# Reading the F104 face of a CheW-like domain

## The site

We begin with a phenylalanine. It sits in a loop on the surface of the target, where a large, flat, greasy ring is usually happier covered than left in water. The target is a CheW-like domain-containing protein from Eubacteriales. Domains of this family are best known from bacterial chemotaxis, where they help connect receptors to a kinase.

Target sequence: MKEVVTFFLSGKEYGADVSEIQGIENYVEYAKEPGLSDGFLGIVSIRDEWVPLLNLKKKLVLPPVPVTGETKYLVFQLPQGKAAVLVDGVSNIIQADGDEIQDFPALVHTKKTAYADFVVNHKGRLILSINPGSLLTKEEWQEVDKVLKSKSEESNEE

That phenylalanine is F104. Near it in the target's loops are P105, L107 and V108, and the strands add V119, L126 and L128. The site also has charge: lysines K12, K58, K59 and K112, and an acid, D38. The binder was a small protein of 83 residues, and for the starting design the model could not settle on a placement against the target.

Starting design: EEEYELEILESVKLNPYPNEDNYALQFEIVGRNEDGEEIEFIVDVIKIDGNFKVLIQIEDDDFLPSEKLVDEILELVKEYIEQ

The predicted pose of the binder on its target:
């Protein structure tokens, strides 16, 4: 039995394990950082903390959607640190039974697609649950960590 | 936005699931524009109990496909599956 939060990206439904979610925050303007790879949209200040903002739609090959009042940040607590994903809206939390979950690496992927965690077949809906910690390479995580440390030091200089 | 002509170069079908009507199908697709530039896509299709999920991967990290191109890729894959 897994708890899966579902959300929308460009009109399609995706999910994430609730146990990895620290919170859901309303949209605020994020900072674009020119030195970051395209795996990031930038960094965003959430509860007075700079958090990397992952470019999930690029990884999923999804078109952009305008920001609305339903636009949210999903904030994850990952082994690499906190990370945020911009979603077009949050739907609900489902309880997926073991027979609804196809938890396997049936599709062998490169490191670029390791984000595909499991698939939930829930009441006629196939929902891809993603692992945000696998969206970026180790090098990309190290790159954003340097930017976050630099941003923190700027705050401390005054 | 540039137009791309799409071609399926390869397809590989797997059935890692218990029900033989289920499958995972992977396509290698190339798109070519008028200038002869090529972009490669990998498309994974999961079918479970009559329901589908599709993942698209682009080998060129700097390429951003239009909505039209994505729809054309999905339609090409759908046509292949329905044949």
């Amino acid at each position: 039995m897994k708890e899966v939060v579902t959300f929308f990206l460009s009109g399609k439904e995706y999910g994430a394990d609730v146990s990895e979610i620290q919170g859901i925050e309303n949209y605020v303007e994020y900072a674009k950082e020119p030195g970051l790879s395209d795996g990031f949209l930038g960094i965003v200040s959430i509860r007075d903390e700079w958090v990397p903002l992952l470019n999930l739609k690029k990884k999923l090959v999804l078109p952009p959607v305008p920001v609305t009042g339903e636009t949210k940040y999903l904030v994850f607590q990952l082994p690499q640190g906190k990370a945020a994903v911009l979603v077009d809206g949050v739907s609900n939390i489902i309880q997926a039974d073991g027979d609804e979950i196809q938890d396997f690496p049936a599709l062998v992927h490169t490191k670029k697609t390791a984000y595909a965690d499991f698939v939930v077949n829930h009441k006629g809906r196939l929902i891809l649950s993603i692992n945000p910690g696998s969206l970026l390479t180790k090098e990309e995580w190290q790159e954003v960590d340097k930017v976050l440390k630099s941003k923190s030091e700027e705050s401390n200089e005054e | 936005e540039e137009e791309y002509e799409l071609e399926i170069l390869e397809s590989v079908k797997l059935n890692p699931y218990p029900n033989e009507d289920n499958y995972a199908l992977q396509f290698e697709i190339v798109g070519r524009n008028e200038d002869g530039e090529e972009i490669e896509f990998i498309v994974d299709v999961i079918k479970i109990d009559g329901n589908f999920k599709v993942l698209i991967q682009i080998e060129d990290d700097d390429f951003l496909p239009s909505e039209k191109l994505v729809d054309e890729i999905l339609e090409l894959v759908k046509e292949y599956i329905e044949q």

Everything that follows, structures and effects alike, was computed: each effect is a prediction model's scoring of the interface, and no experiment has tested it. Each design changed the working design, meaning the best one so far, and its substitutions were kept only if it did better.

## Strand 4 and the K112 loop

The first design carried two substitutions, K53L in the binder's fourth strand and I58T in the loop after it. Together they were predicted to be beneficial. With no settled placement beforehand, there were no old contacts to compare. In the new model, binder L53 lay against target V119, L126 and L128, and the backbone of binder T58 hydrogen-bonded to target K112. A likely reason is that leucine suits a greasy patch better than a charged lysine does, though the pair was never split. Both substitutions entered the working design.

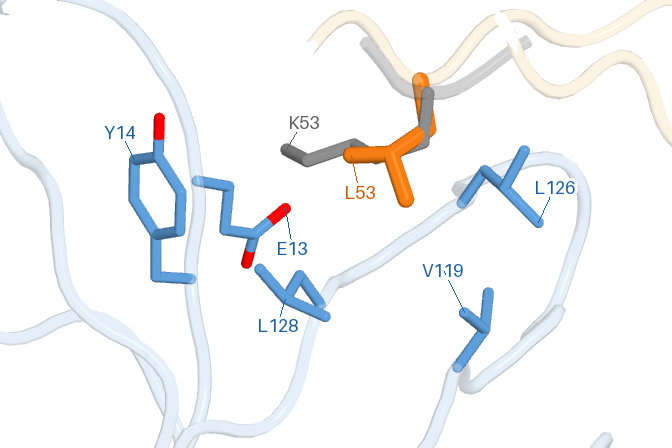
Close-up of K53L, with the old side chain in gray, the new one in orange and target residues E13, Y14, V119, L126 and L128 in blue. Only one of the repeated predictions is pictured each time, with dashes for its possible hydrogen bonds; some don't hold up in repeat predictions, and the text doesn't count them.

## Strand 2, strand 1 and the D38 side

Next came Q26F, in the binder's second strand, with D62E, in a loop. The pair was predicted to be neutral, so the working design stayed as it was. Binder Q26 had only a slight contact with target V108, while F26 rested against L107. At position 62, one acid replaced another, and both sat near target D38, like charge beside like charge. Elsewhere, binder Y17 gained a hydrogen bond to the backbone of D103, L53 reached I127, and D44 moved from V108 to F104. These shifts brought no predicted net gain.

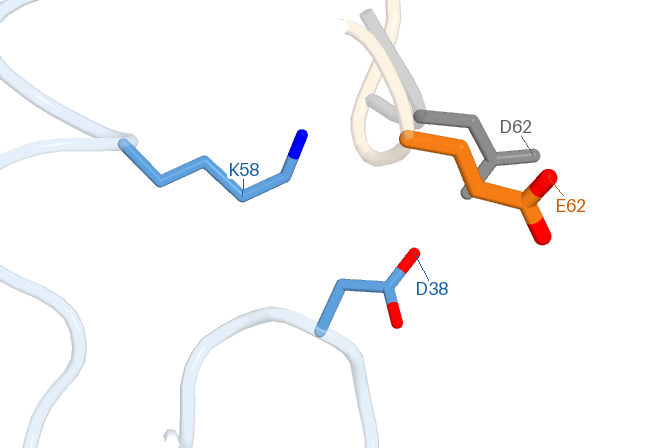
Close-up of D62E, with target residues D38 and K58.

K13L, in the binder's first strand, was tested alone. Predicted affinity increased. Yet neither the lysine nor the leucine held a steady contact with the target, so the contacts do not explain the gain. The effect may lie within the binder itself, but that is a guess. L13 joined the working design.

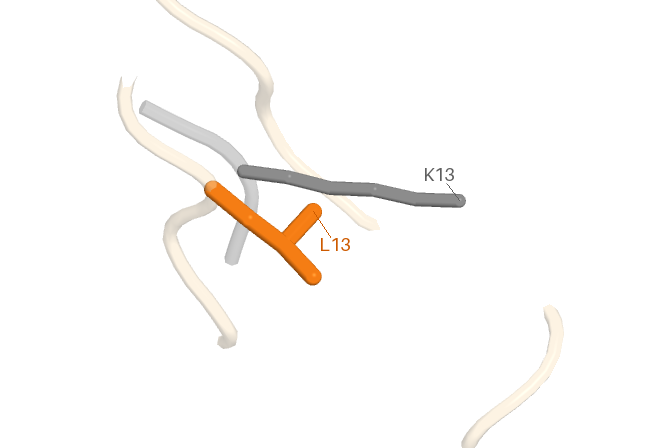
Close-up of K13L, where no target residue is close enough to be drawn.

The following design combined Q26G with E67R, the second of these on the binder's first helix. It was predicted to be strongly deleterious, and the model lost its confident placement of the binder. Before the change, Q26 had no steady contact and E67 only grazed target P63, so the lost contacts look too small to account for the fall. Glycine removes a side chain and arginine reverses a charge, but this design cannot tell us which mattered. The working design was unchanged.

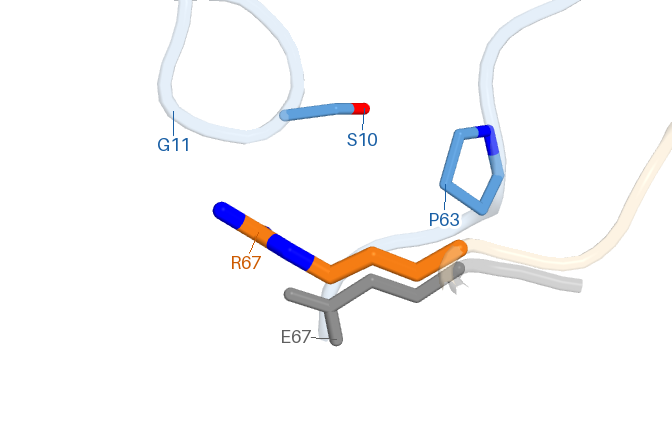
Close-up of E67R, laid onto the earlier design's pose, with target residues S10, G11 and P63.

F52V, in strand 4, was then paired with D62Q. Predicted affinity decreased sharply, and again no reliable placement remained. Binder F52 had made light contact with target L126, and D62 had sat close to D38. Glutamine should have eased that repulsion, so relief of like charge was evidently not enough to rescue the pair. Valine is much smaller than phenylalanine, and the lost bulk may have hurt, but the two substitutions were not separated. Neither was kept.

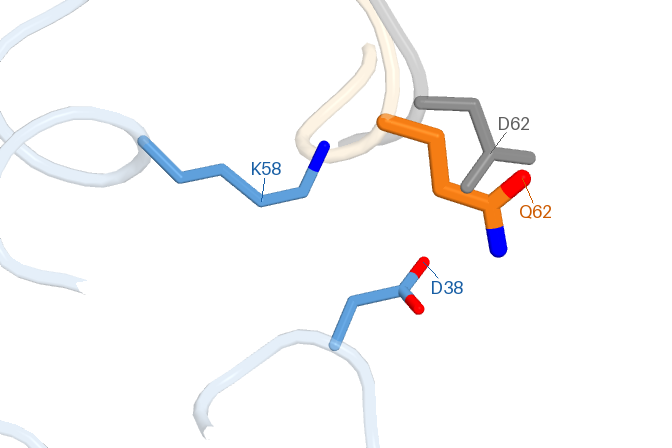
Close-up of D62Q, laid onto the earlier design's pose, with target residues D38 and K58.

## From N121 to K12

Three substitutions came together next: Y17E in a loop, N51Q in strand 4 and L74E on the helix. The set was predicted to be helpful, and all three were carried forward. Binder Y17 gave up its contact with target P105, and E17 found no steady partner. Q51 kept N51's contact with L126, lost the one with G124 and gained a hydrogen bond to N121. At position 74, a leucine that had only grazed target K12 became a glutamate in a salt bridge with it. Opposite charges make that last change easy to understand, though the credit belongs to the set. Nearby, I48 exchanged Q102 for V119, and D49 lost its hydrogen bond to N121.

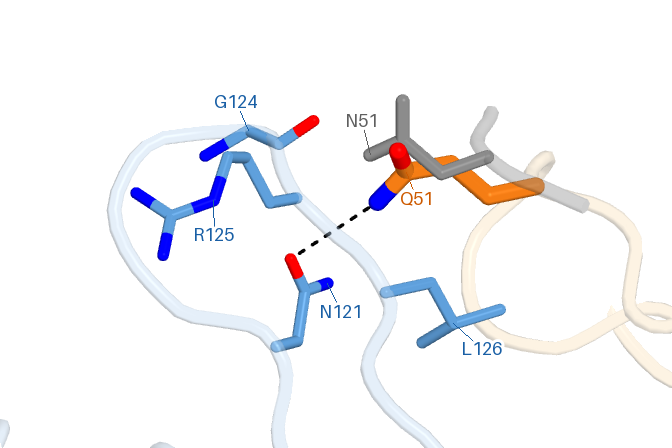
Close-up of N51Q, with target residues N121, G124, R125 and L126.

L14I, in a loop, and Q57N, in strand 4, made up the next design. It was predicted to be deleterious, and the working design kept L14 and Q57. The listed contacts hardly moved: either residue at 14 rested on target V108, either residue at 57 rested on K112, and I48 even gained L107. Asparagine is shorter than glutamine, which may have weakened the fit, but the contacts do not show it.

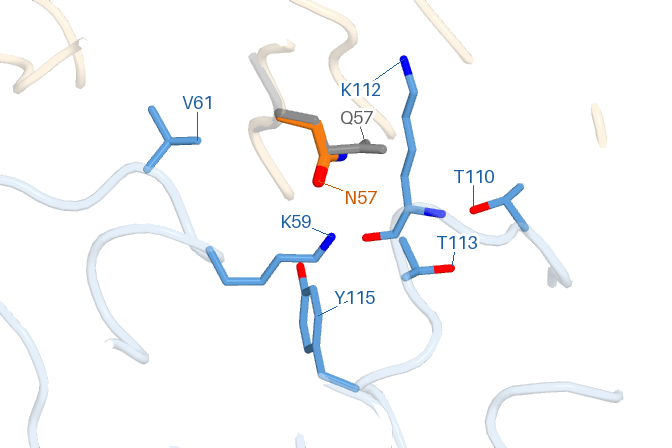
Close-up of Q57N, with target residues K59, V61, T110, K112, T113 and Y115.

## The V61 to P63 stretch

A24T, in strand 2, was joined by P65A, in a loop. Predicted affinity increased, and both substitutions were retained. Binder A24 had just reached target V108, whereas T24 rested firmly against it, plausibly because threonine is larger. P65 had touched V61, L62 and P63, and A65 kept only V61. Two polar links also appeared elsewhere: D49 hydrogen-bonded to N121, and D61 formed a salt bridge with K112. The gain cannot be assigned to either substitution alone.

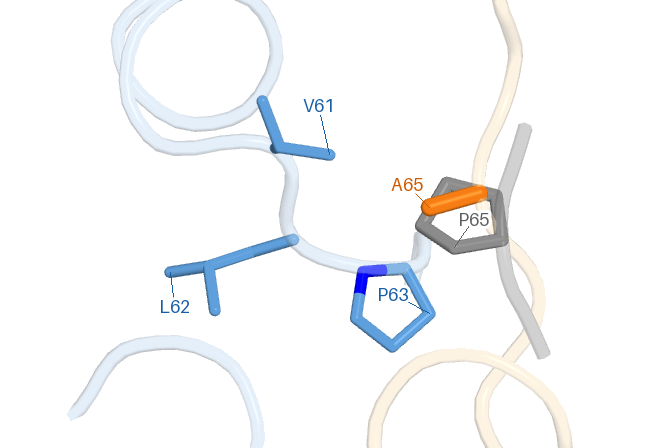
Close-up of P65A, with target residues V61, L62 and P63.

The next design put proline back with A65P and added S66T beside it. It was predicted to be neutral, so A65 and S66 stayed. P65 recovered contact with target L62 while holding V61, T66 grazed P63 just as S66 had, and I48 picked up Q102. The bulkier proline widened the contact, but the prediction registered no benefit.

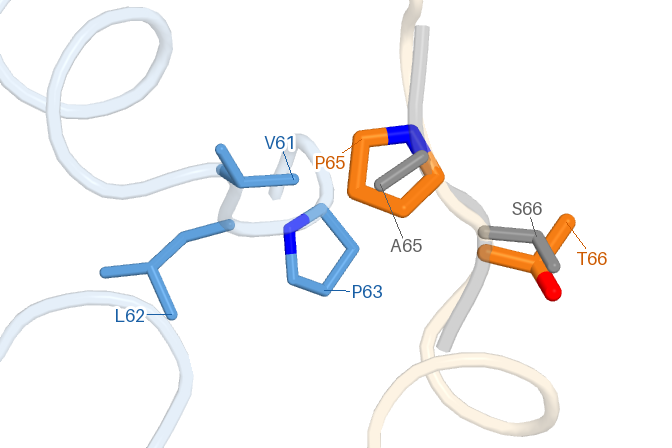
Close-up of A65P and S66T, with target residues V61, L62 and P63.

## The F104 loop and N121

Now we return to the phenylalanine. I46V, in the binder's third strand, was combined with Q51E and F52L, both in strand 4. The trio was predicted to be harmful and was not kept. Binder I46 had covered target F104, P105 and V108, and V46 held only P105. E51 still rested on L126, as Q51 had, and L52 grazed L126 much as F52 did. The visible loss was therefore at position 46, where the smaller valine probably covered less, although the other two substitutions may have contributed.

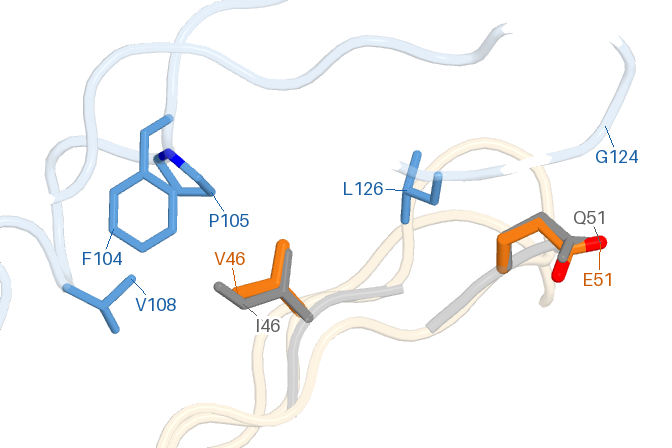
Close-up of I46V and Q51E, with target residues F104, P105, V108, G124 and L126.

D49K, in a loop, was tried by itself and was predicted to be neutral. The working design kept its aspartate. D49 had hydrogen-bonded to target N121. K49 lost that bond and made only slight contacts with D99, Q102 and N121, while I46 let go of V108. Lysine's attraction to the acidic D99 may have offset part of the loss.

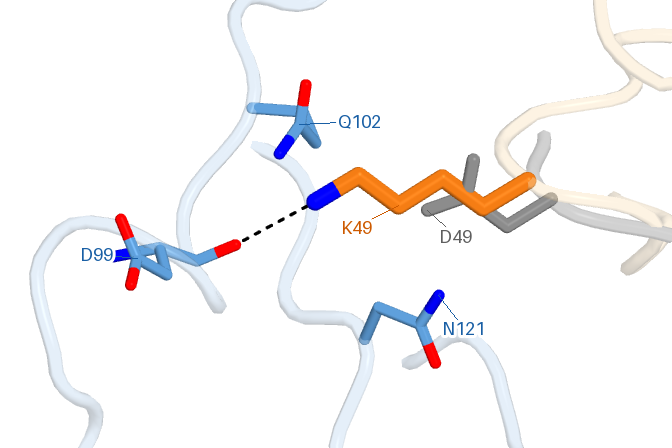
Close-up of D49K, with target residues D99, Q102 and N121.

A65P was then revisited, this time with L69A on the helix. The effect was again predicted to be neutral, and neither substitution was adopted. P65 once more added target L62 to V61. Position 69 had no steady contact before or after, which fits its tolerance of a smaller side chain. Elsewhere, D61 lost its salt bridge with K112, while F63 gained V61 and I48 gained Q102.

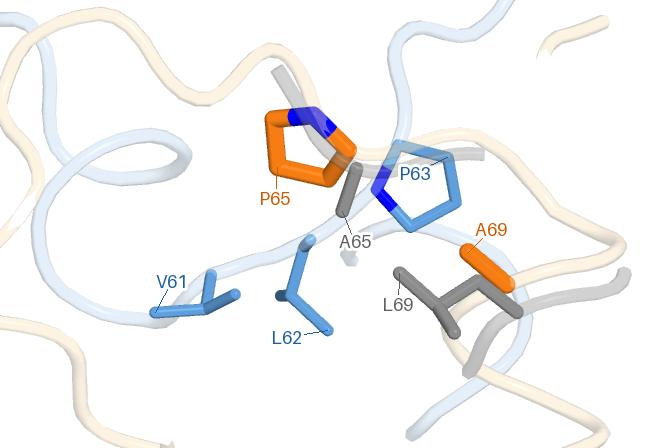
Close-up of A65P and L69A, with target residues V61, L62 and P63.

I46L, on its own, was predicted to make no real difference, and isoleucine stayed. L46 still covered target F104 and P105 but lost V108. I48 gained Q102, and L55 lost L128. Leucine and isoleucine are equally greasy and similar in size, which probably explains why the exchange was tolerated.

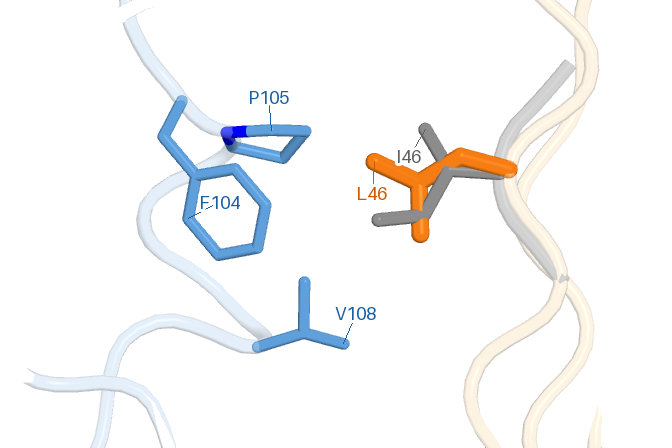
Close-up of I46L, with target residues F104, P105 and V108.

## Strand 4, the helix and K112 again

The next design changed three positions: L53K, Q57S and E74L. It was predicted to be severely deleterious, and the working design kept all three original residues. K53 lost target V119, though it held L126 and L128 and gained a hydrogen bond to the backbone of E13. S57 left K112 and T113 for Y115. L74 gave up the salt bridge with K12. Further losses followed near F104 and V108, where T24, D44 and I46 each dropped a contact, while F41 and T58 gained V61 and the backbones of T58 and K59 hydrogen-bonded. Placing a charge on a greasy patch and removing an opposite-charge pair could both be costly, but their shares are unknown.

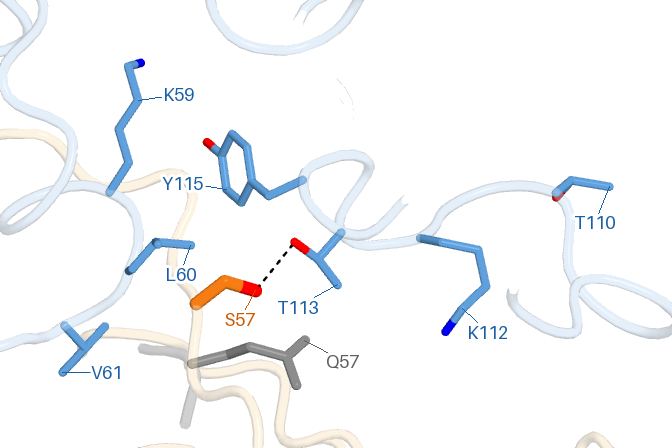
Close-up of Q57S, with target residues K59, L60, V61, T110, K112, T113 and Y115.

I46Q was then combined with E67Q. Predicted affinity fell steeply, and the design was set aside. Q46 kept target F104 and P105 and lost V108, the same contacts L46 had shown. Contact alone therefore does not explain the fall; glutamine's polarity against greasy neighbors may. Q67 still touched P63, as E67 had, but the loss of its charge cannot be ruled out as a cause. T58 also lost its backbone hydrogen bond to K112, while L14 gained L107 and V108.

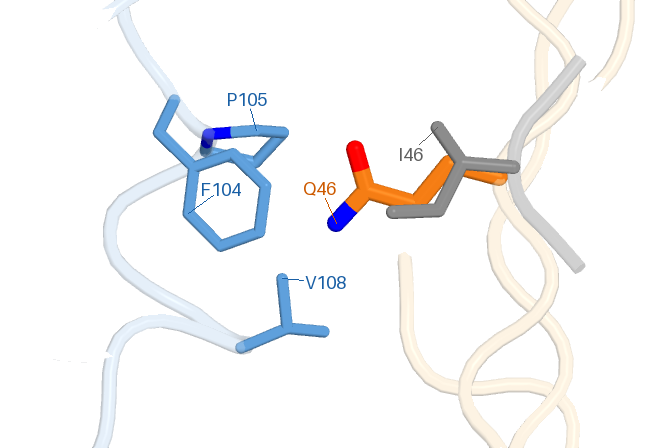
Close-up of I46Q, with target residues F104, P105 and V108.

E59D, in the loop facing K112, was a single substitution and was predicted to be neutral, so E59 remained. Either acid formed a salt bridge with target K112, and F63 gained V61 along the way. Keeping the negative charge seems to have been enough, even on a shorter side chain.

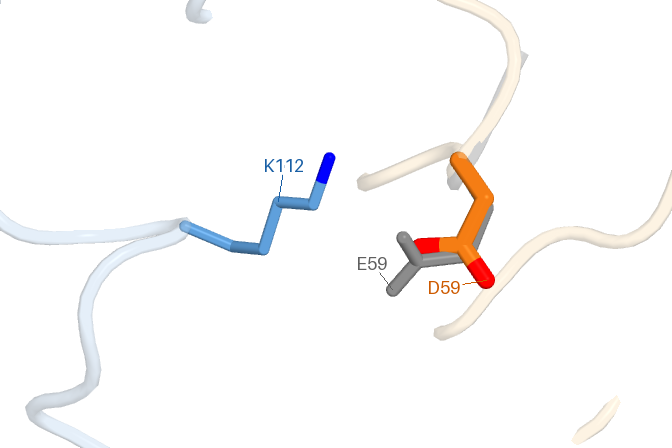
Close-up of E59D, with target residue K112.

The best design overall was therefore the one carrying K53L, I58T, K13L, Y17E, N51Q, L74E, A24T and P65A. It was predicted to be far better than the start, with a confidently modelled interface.

Final design: EEEYELEILESVLLNPEPNEDNYTLQFEIVGRNEDGEEIEFIVDVIKIDGQFLVLIQTEDDDFLASEKLVDEIEELVKEYIEQ

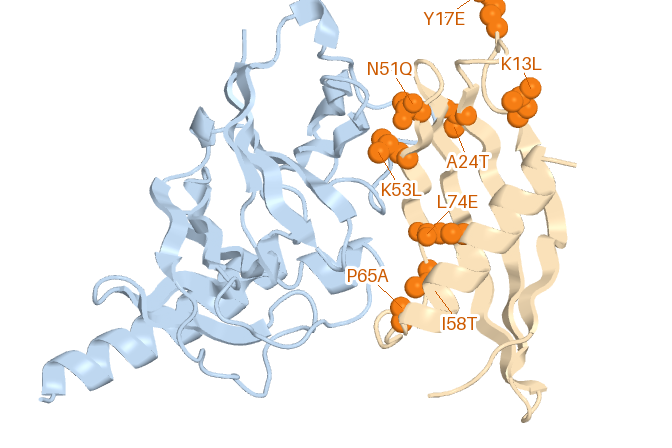
The whole final complex, with the target in pale blue, the binder in pale orange and the side chains that differ from the start as orange spheres.

## What this target wants from a binder

The predictions favor a greasy center with charge at its edges. Binder position 46, facing F104, P105 and V108, wants a nonpolar side chain of good size. Isoleucine and leucine were equivalent there, while valine and glutamine appeared only in combinations that did worse. Position 53, against V119, L126 and L128, favors leucine: it arrived in a design that improved and left in one that collapsed, though never alone. I48 and L55 extend this greasy surface in the final model, but neither was tested.

Around the edges, the target's lysines favor acids. Position 59 accepted glutamate or aspartate opposite K112. Glutamate at 74, opposite K12, belonged to a set that helped, and its removal belonged to one that hurt. At 62, near D38, glutamate was tolerated alongside Q26F, while glutamine appeared only in a failed pair, so the like charge there is no clear case for change.

Other positions call for caution. Phenylalanine at 52, glutamine at 57 and glutamate at 67 were each replaced twice, always in designs that did worse, but always with company. Threonine at 24 came in with a gain shared with P65A. Position 65 took alanine or proline, and 49 took aspartate or lysine, with little predicted effect. Leucine at 13 helped on its own, for reasons the contacts do not reveal.

What the predictions advise against is placing polar or charged side chains on the greasy center, trimming its bulk, or giving up the acids that face K12 and K112. They also suggest that counting contacts is not enough: L46 and Q46 touched the same target residues, yet the designs carrying them fared very differently.